The target was a CBS domain-containing protein from Acidisoma.

Target sequence: MTVQDILQHKDERPVLVRPTETVLATVRLMNEKGVSAVIVEDDHLRPNAIFTERDFARAVAKYGAPALSLPIGPLSSAPLISCEPSERVDAALDSMTRSKIRHLAVMQKDELLGLISIGDLARHRLREKELEANVLLDLSRRHA

Starting binder sequence: NMVPADEFKARVEFSIEYLSRELRRNGPKMSKKRLKNHKSALKFYKKQQKAYANKDLVPASLLQRVKETMKAILNS

Predicted structure:
Amino acid sequence: MTVQDILQHKDERPVLVRPTETVLATVRLMNEKGVSAVIVEDDHLRPNAIFTERDFARAVAKYGAPALSLPIGPLSSAPLISCEPSERVDAALDSMTRSKIRHLAVMQKDELLGLISIGDLARHRLREKELEANVLLDLSRRHA
Amino acid sequence: NMVPADEFKARVEFSIEYLSRELRRNGPKMSKKRLKNHKSALKFYKKQQKAYANKDLVPASLLQRVKETMKAILNS
């Protein structure tokens, strides 16, 4: 059970934004795309930071309404925390919990493959446990 | 033309905090050109913060310059 399995169930590419883009334009794009985070990509097309709903809330709490016109680069979380697609779901979830992050970039050979949330991992874990429980229930019924 | 100072003040504070942090963390690794540009921008923003601390209005052209200066830093 790997992060690759999670990515295969997601039907969309991560949303990429320039560090000079405004907070307002960024959150509008997040709303249009239905995502809770975007990847920040520099002039060399290298993903190096993430801007999340938490980053937005923090910016507004600090700067008020003027936050909306600020560029997202300095407000984003850097460096970008990533894993390989072969990483196990349990290990990724544990790492994210210890690091207190809710989004994990998936990278291979310098290529950005996707962006997964702690919710994505938790839902997959819950479904796995439900399937395991159903097998155990079926086996118990056979021996009764 | 004059505009309300609230965006200007927020941008100046934001830029000072960012530039100070970048110089502290990454200054030793910067090229001489990047280092000079970051230091010059920081000096500019600190001057603006002091000059407009008690103002409710700022020139629109100065607000635009504040925006463009940071954009140049972020694109460098």

All structures and binding outcomes described here were predicted by computation, and none was measured.

The first candidate carried leucine in place of Arg11 and alanine in place of Ser61, and its predicted binding outlook was positive. On the binder's first helix, Leu11 gave up arginine's hydrogen bond to the backbone of target Ser69 but still lay against target Leu70, suggesting that a nonpolar side chain was sufficient there. Position 61, on the third helix, made no lasting contact. Binder Glu7 gained packing against target Ser69, while binder Glu13 drew away from target Tyr63. This candidate became the working design.

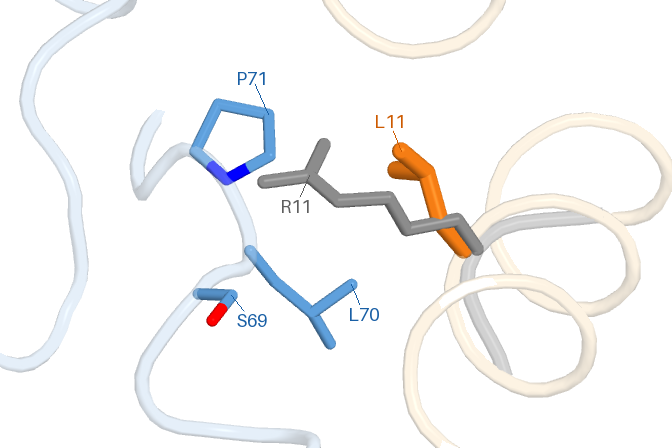
Leucine in place of Arg11 near target Ser69, Leu70 and Pro71, with the old side chain gray, the new one orange and target residues blue. In every panel, a dashed line is a polar contact in that particular model; a bond that most other predictions lack is treated as absent in the text.

Once serine in place of Arg21 and proline in place of Leu74 were introduced, predicted binding became far weaker. No reliable complex emerged. Arg21 had hydrogen-bonded to the backbone of target Pro74, and Leu74 had covered target Thr20, Pro71 and Pro74. Serine probably lacked the reach, and proline may have distorted the end of the third helix.

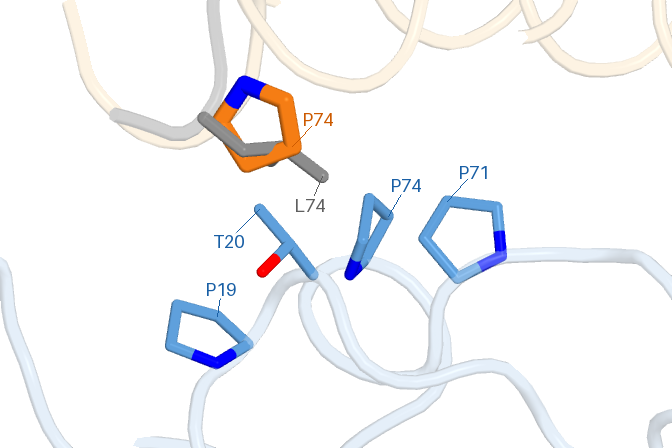
Proline in place of Leu74, beside target Pro19, Thr20, Pro71 and Pro74.

For this binder, serine in place of Asp6 with glutamate in place of Arg21 was predicted to hinder binding. Ser6 only grazed target Pro66, where aspartate had rested. Glu21 lost the bond to target Pro74, consistent with a carboxylate being unable to donate a hydrogen bond to a backbone carbonyl. Neither edit was kept.

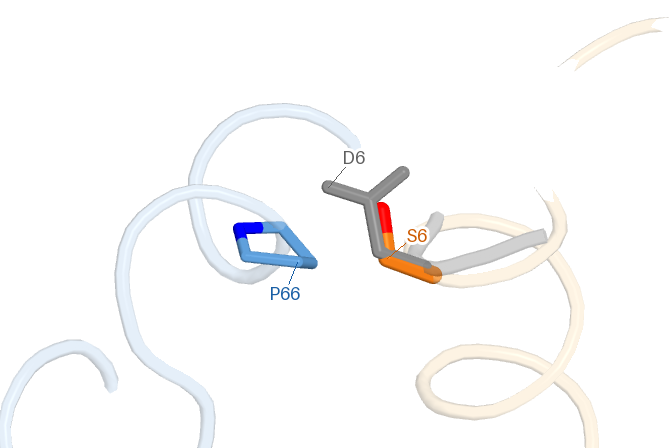
Serine in place of Asp6, beside target Pro66.

With alanine in place of Glu7, glutamine in place of Glu13 and arginine in place of Glu17, the binder was expected to bind far less avidly. Glu7 had hydrogen-bonded to target Ser69, and Glu17 had paired with target Lys62 and Tyr63. The first helix now docked differently, with Ala7 on target Leu24, Gln13 on target Asn31, and Arg17 engaging target Asn31, Val35 and Glu53. Removing so much negative charge may have disfavored the original site.

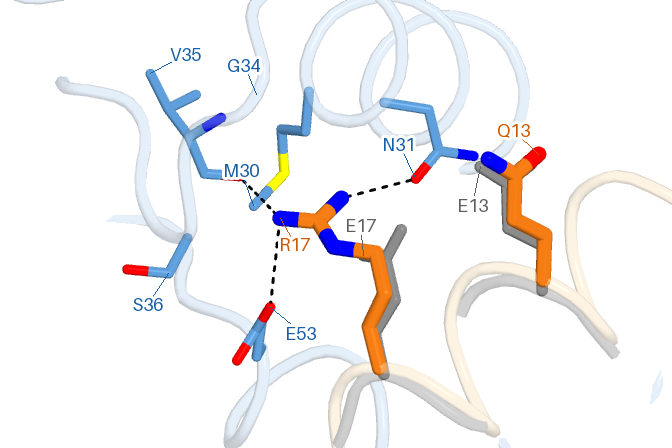
Arginine in place of Glu17 and glutamine in place of Glu13 near target Asn31, Val35 and Glu53, with the old binder laid onto the new pose.

Leucine in place of Glu7, arginine in place of Glu13 and glutamine in place of Met70 were evaluated together, and the computed call was strongly unfavorable. The binder could not be placed with confidence. Leucine could not reproduce Glu7's hydrogen bond to target Ser69, a possible contributor; Glu13 and the third helix's Met70 had only brushed target Tyr63 and Pro71, respectively.

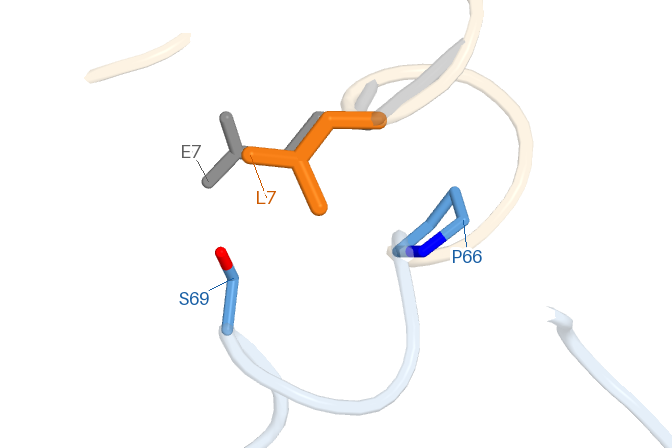
Leucine in place of Glu7 near target Pro66 and Ser69, with the candidate laid onto the earlier pose.

For methionine in place of Phe14 with leucine in place of Met70, the predicted outlook was strongly negative. No dependable binding arrangement was found. Phe14, midway along the first helix, had nestled among target Tyr63, Leu70, Pro71, Pro74 and Leu75, whereas Met70 had been peripheral. Both edits preserved nonpolar character, and the contacts did not reveal which mattered.

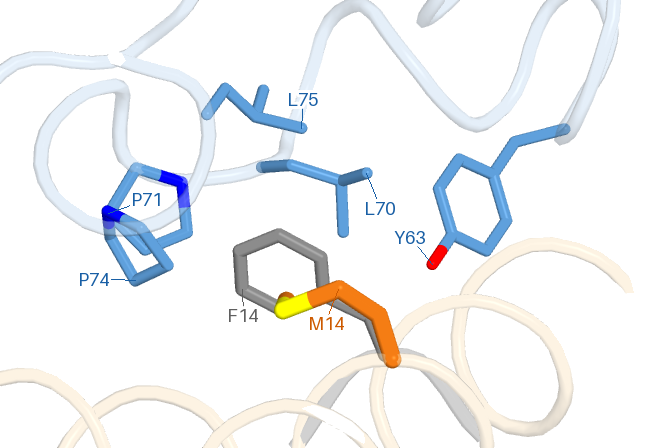
Methionine in place of Phe14 among target Tyr63, Leu70, Pro71, Pro74 and Leu75, with the candidate laid onto the earlier pose.

Once proline in place of Asp6, methionine in place of Phe14 and alanine in place of Lys71 were introduced, predicted binding became far tighter. The pose shifted, with Met14 occupying the same hydrophobic patch as phenylalanine. Pro6 and Ala71 made lighter contact than their predecessors with target Pro66 and Thr20, respectively. Binder Ala10 left target Pro66, and binder Glu17 lost its hydrogen bond to target Tyr63.

These contacts did not explain the gain. Flexible methionine may have let the helix settle better, but it had also appeared in the preceding candidate, so no single edit could be credited. All three entered the working design.

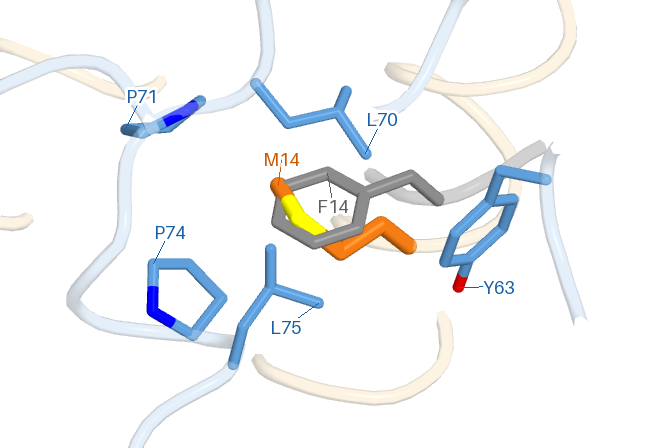
Methionine in place of Phe14, surrounded by target Tyr63, Leu70, Pro71, Pro74 and Leu75.

With leucine in place of Ala10 and tyrosine in place of Met14, the binder was expected to bind much less avidly. Ala10 had rested on target Tyr63, and Leu10 also reached target Pro66 and Leu70. Tyr14 kept methionine's partners and added a hydrogen bond to the backbone of target Pro71. Despite the extra contacts, larger side chains on neighboring helical turns may have crowded the interface.

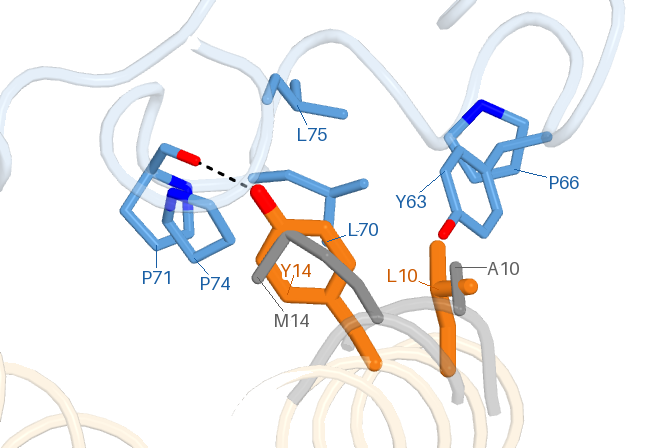
Tyrosine in place of Met14 and leucine in place of Ala10, near target Tyr63, Pro66, Leu70 and Pro71.

Methionine in place of Ala10, aspartate in place of Glu13 and lysine in place of Arg34 were together predicted to hinder binding severely. Met10 spread across target Tyr63, Pro66 and Leu70, while the shorter Asp13 lost glutamate's packing on that tyrosine. Position 34, on the second helix, stayed clear of the target. The pose shifted and binder Arg25 gained a hydrogen bond to the backbone of target Ala78. Bulk at position 10 was again a plausible liability.

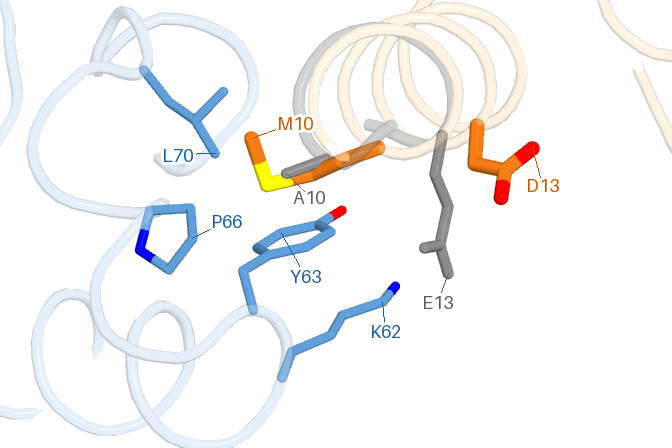
Methionine in place of Ala10 and aspartate in place of Glu13, near target Lys62, Tyr63, Pro66 and Leu70.

Proline in place of Leu11, leucine in place of Glu13 and phenylalanine in place of Arg25 were evaluated next, and the computed call was neutral. In a shifted pose, Pro11 still met target Leu70 and Leu13 still met target Tyr63, while Phe25 lost a faint contact with target Ala78. Preserved packing may explain the tolerance, although proline usually strains a helix. The working design was unchanged.

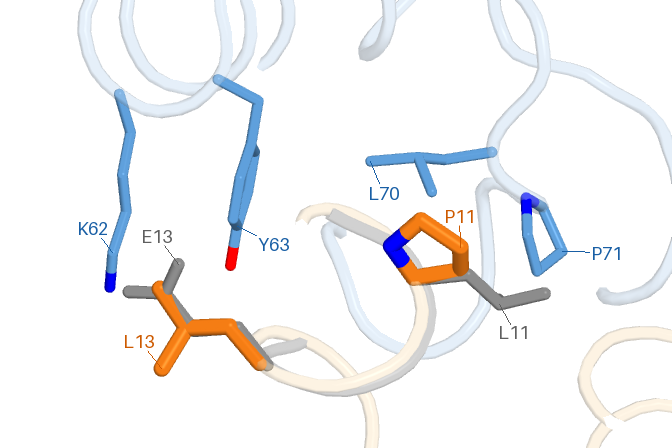
Proline in place of Leu11 and leucine in place of Glu13, near target Lys62, Tyr63, Leu70 and Pro71.

For leucine in place of Glu7, arginine in place of Ala10 and threonine in place of Ser76, the predicted outlook was sharply negative. Positions 7 and 10 left target Ser69 and Tyr63 for another surface. Leu7 lay against target Lys129, Glu132, Ala133 and Leu136, and Arg10 approached target Arg125, a presumably repulsive pairing. The terminal Thr76 lost serine's slight touch on target Asp43.

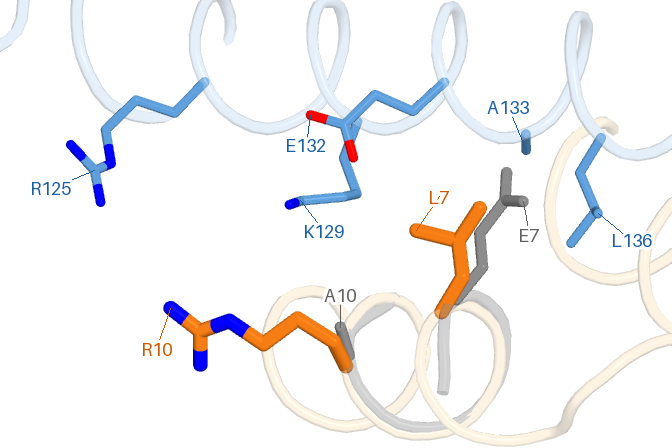
Leucine in place of Glu7 and arginine in place of Ala10 near target Arg125, Lys129 and Leu136, with the old binder laid onto the new pose.

Once aspartate in place of both Glu7 and Glu17 and leucine in place of Arg34 were introduced, modelled binding became much weaker. The binder found no convincing position. Aspartate kept the charge but shortened the side chains that had reached target Ser69 and formed a salt bridge with target Lys62. Lost reach may have contributed, though an indirect effect of Leu34 could not be excluded.

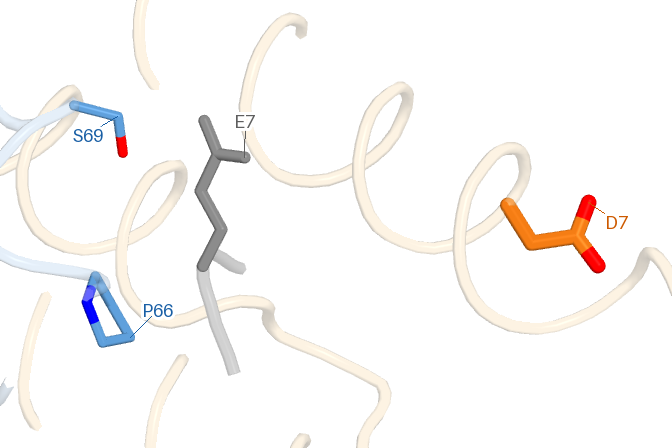
Aspartate in place of Glu7 near target Pro66 and Ser69, with the candidate laid onto the earlier pose.

For this binder, phenylalanine in place of Ala10, leucine in place of Ala71 and tyrosine in place of Ser76 were predicted to hinder binding greatly. No well-defined complex resulted. All three enlarged small residues, which had sat by target Tyr63, Thr20 and Asp43, respectively. The outcome fitted the idea of limited room at position 10 without isolating it.

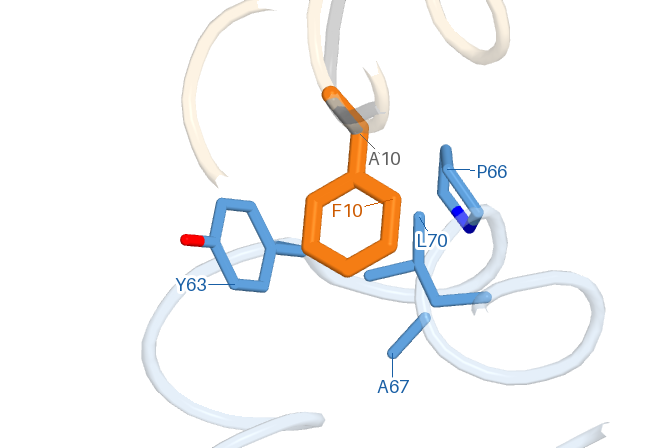
Phenylalanine in place of Ala10 near target Tyr63, Pro66, Ala67 and Leu70, with the candidate laid onto the earlier pose.

With leucine in place of Tyr18 and phenylalanine in place of Leu74, the binder was expected to hold the target far less avidly. Its placement became uncertain. Tyr18 and Leu74 had converged on target Pro74 from the first and third helices, with Leu74 also covering target Pro19, Thr20 and Pro71. Since both replacements were hydrophobic, shape probably mattered here.

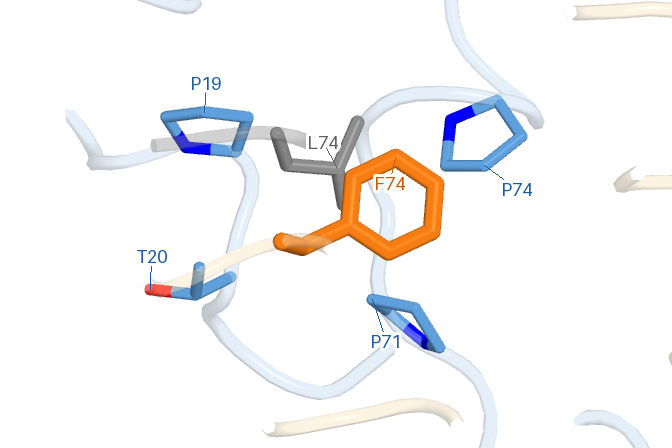
Phenylalanine in place of Leu74, beside target Pro19, Thr20, Pro71 and Pro74.

Aspartate in place of both Glu13 and Glu17 was evaluated with phenylalanine in place of Tyr18, and the computed call was neutral. Asp13 lost target Tyr63, Asp17 traded the salt bridge with target Lys62 for a glancing contact with target Asn31, and Phe18 left target Pro74 for target Glu53, Arg54, Phe56 and Ala57. New bonds may have compensated: binder Glu22 formed a salt bridge with target Arg54, and binder Lys67 hydrogen-bonded to the backbone of target Lys62. The edits were not retained.

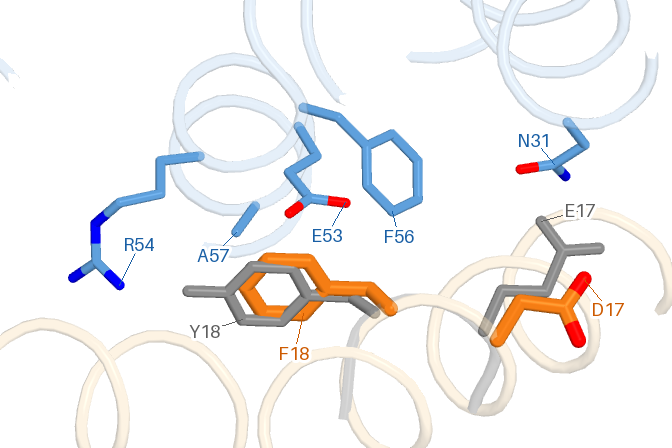
Phenylalanine in place of Tyr18 and aspartate in place of Glu17 near target Asn31, Arg54 and Phe56, with the old binder laid onto the new pose.

For tyrosine in place of Arg25 with glutamate in place of Arg34, the predicted outlook was strongly negative. Arg25 had only skimmed target Ala78, and neither new residue held a contact. The pose shifted, and binder Glu22 gained a salt bridge with target Arg102. The contacts left so large a loss unexplained.

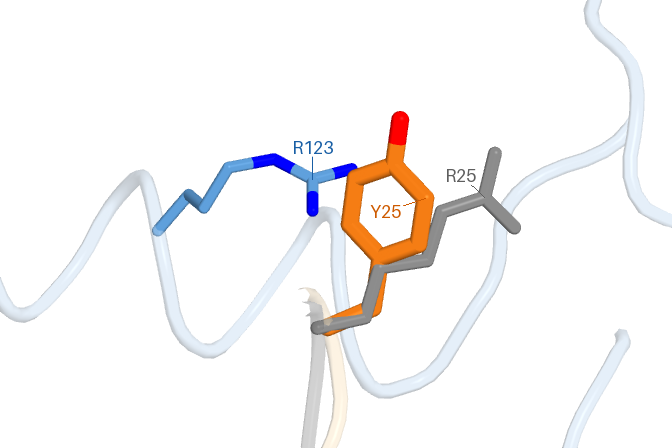
Tyrosine in place of Arg25, shown with target Arg123 and the old binder laid onto the new pose.

Once glutamine in place of both Glu13 and Glu22 and tyrosine in place of Asn26 were introduced, predicted binding was neither appreciably tighter nor weaker. Along the first helix, Gln13 stayed against target Tyr63, suggesting that this contact needed no charge. Gln22 remained unengaged, and Tyr26 just reached target Pro79. The pose shifted and binder Glu17 regained its hydrogen bond to target Tyr63, but the edits were not adopted.

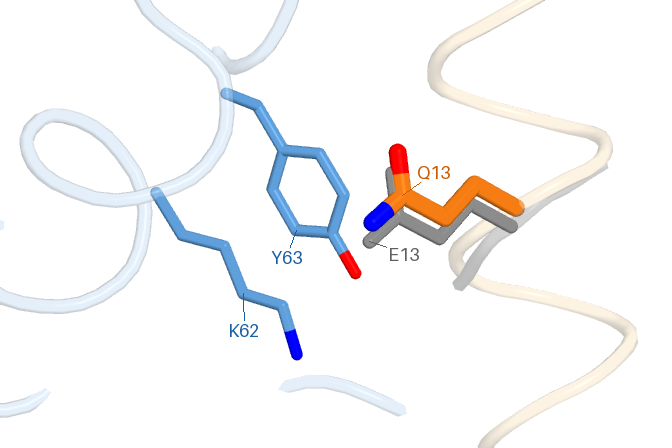
Glutamine in place of Glu13, beside target Lys62 and Tyr63.

The best design overall was therefore the seventh candidate, carrying Pro6, Leu11, Met14, Ala61 and Ala71. Its interface was confidently modelled, and its predicted binding was far better than that of the starting binder.

Final binder sequence: NMVPAPEFKALVEMSIEYLSRELRRNGPKMSKKRLKNHKSALKFYKKQQKAYANKDLVPAALLQRVKETMAAILNS

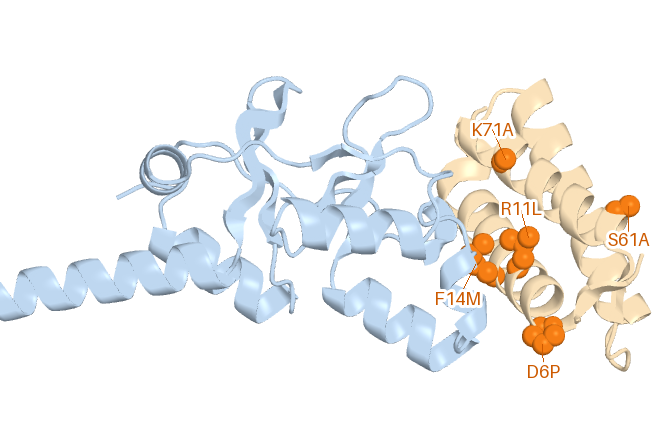
The whole final complex, with the target pale blue, the binder pale orange and side chains that differ from the start as orange spheres.

The predictions favored a binder whose first helix covered the hydrophobic patch of target Tyr63, Leu70, Pro71, Pro74 and Leu75. Methionine at binder position 14 filled its center, at least alongside Pro6 and Ala71. It was flanked by a small alanine at 10, a nonpolar residue at 11, and a side chain at 13 long enough to reach target Tyr63, charged or not. Binder Tyr18 and Leu74 enclosed target Pro74, while binder Arg21 donated a hydrogen bond to its backbone. Glutamates at binder positions 7 and 17 reached target Ser69 and Lys62, although one candidate lost that salt bridge at no evident cost.

The predictions disfavored candidates that enlarged position 10, put tyrosine at 14, or replaced Glu7, Arg21 or Leu74. Because edits always came in groups, these preferences remained inferences, but additional contacts alone were no guarantee of better predicted binding.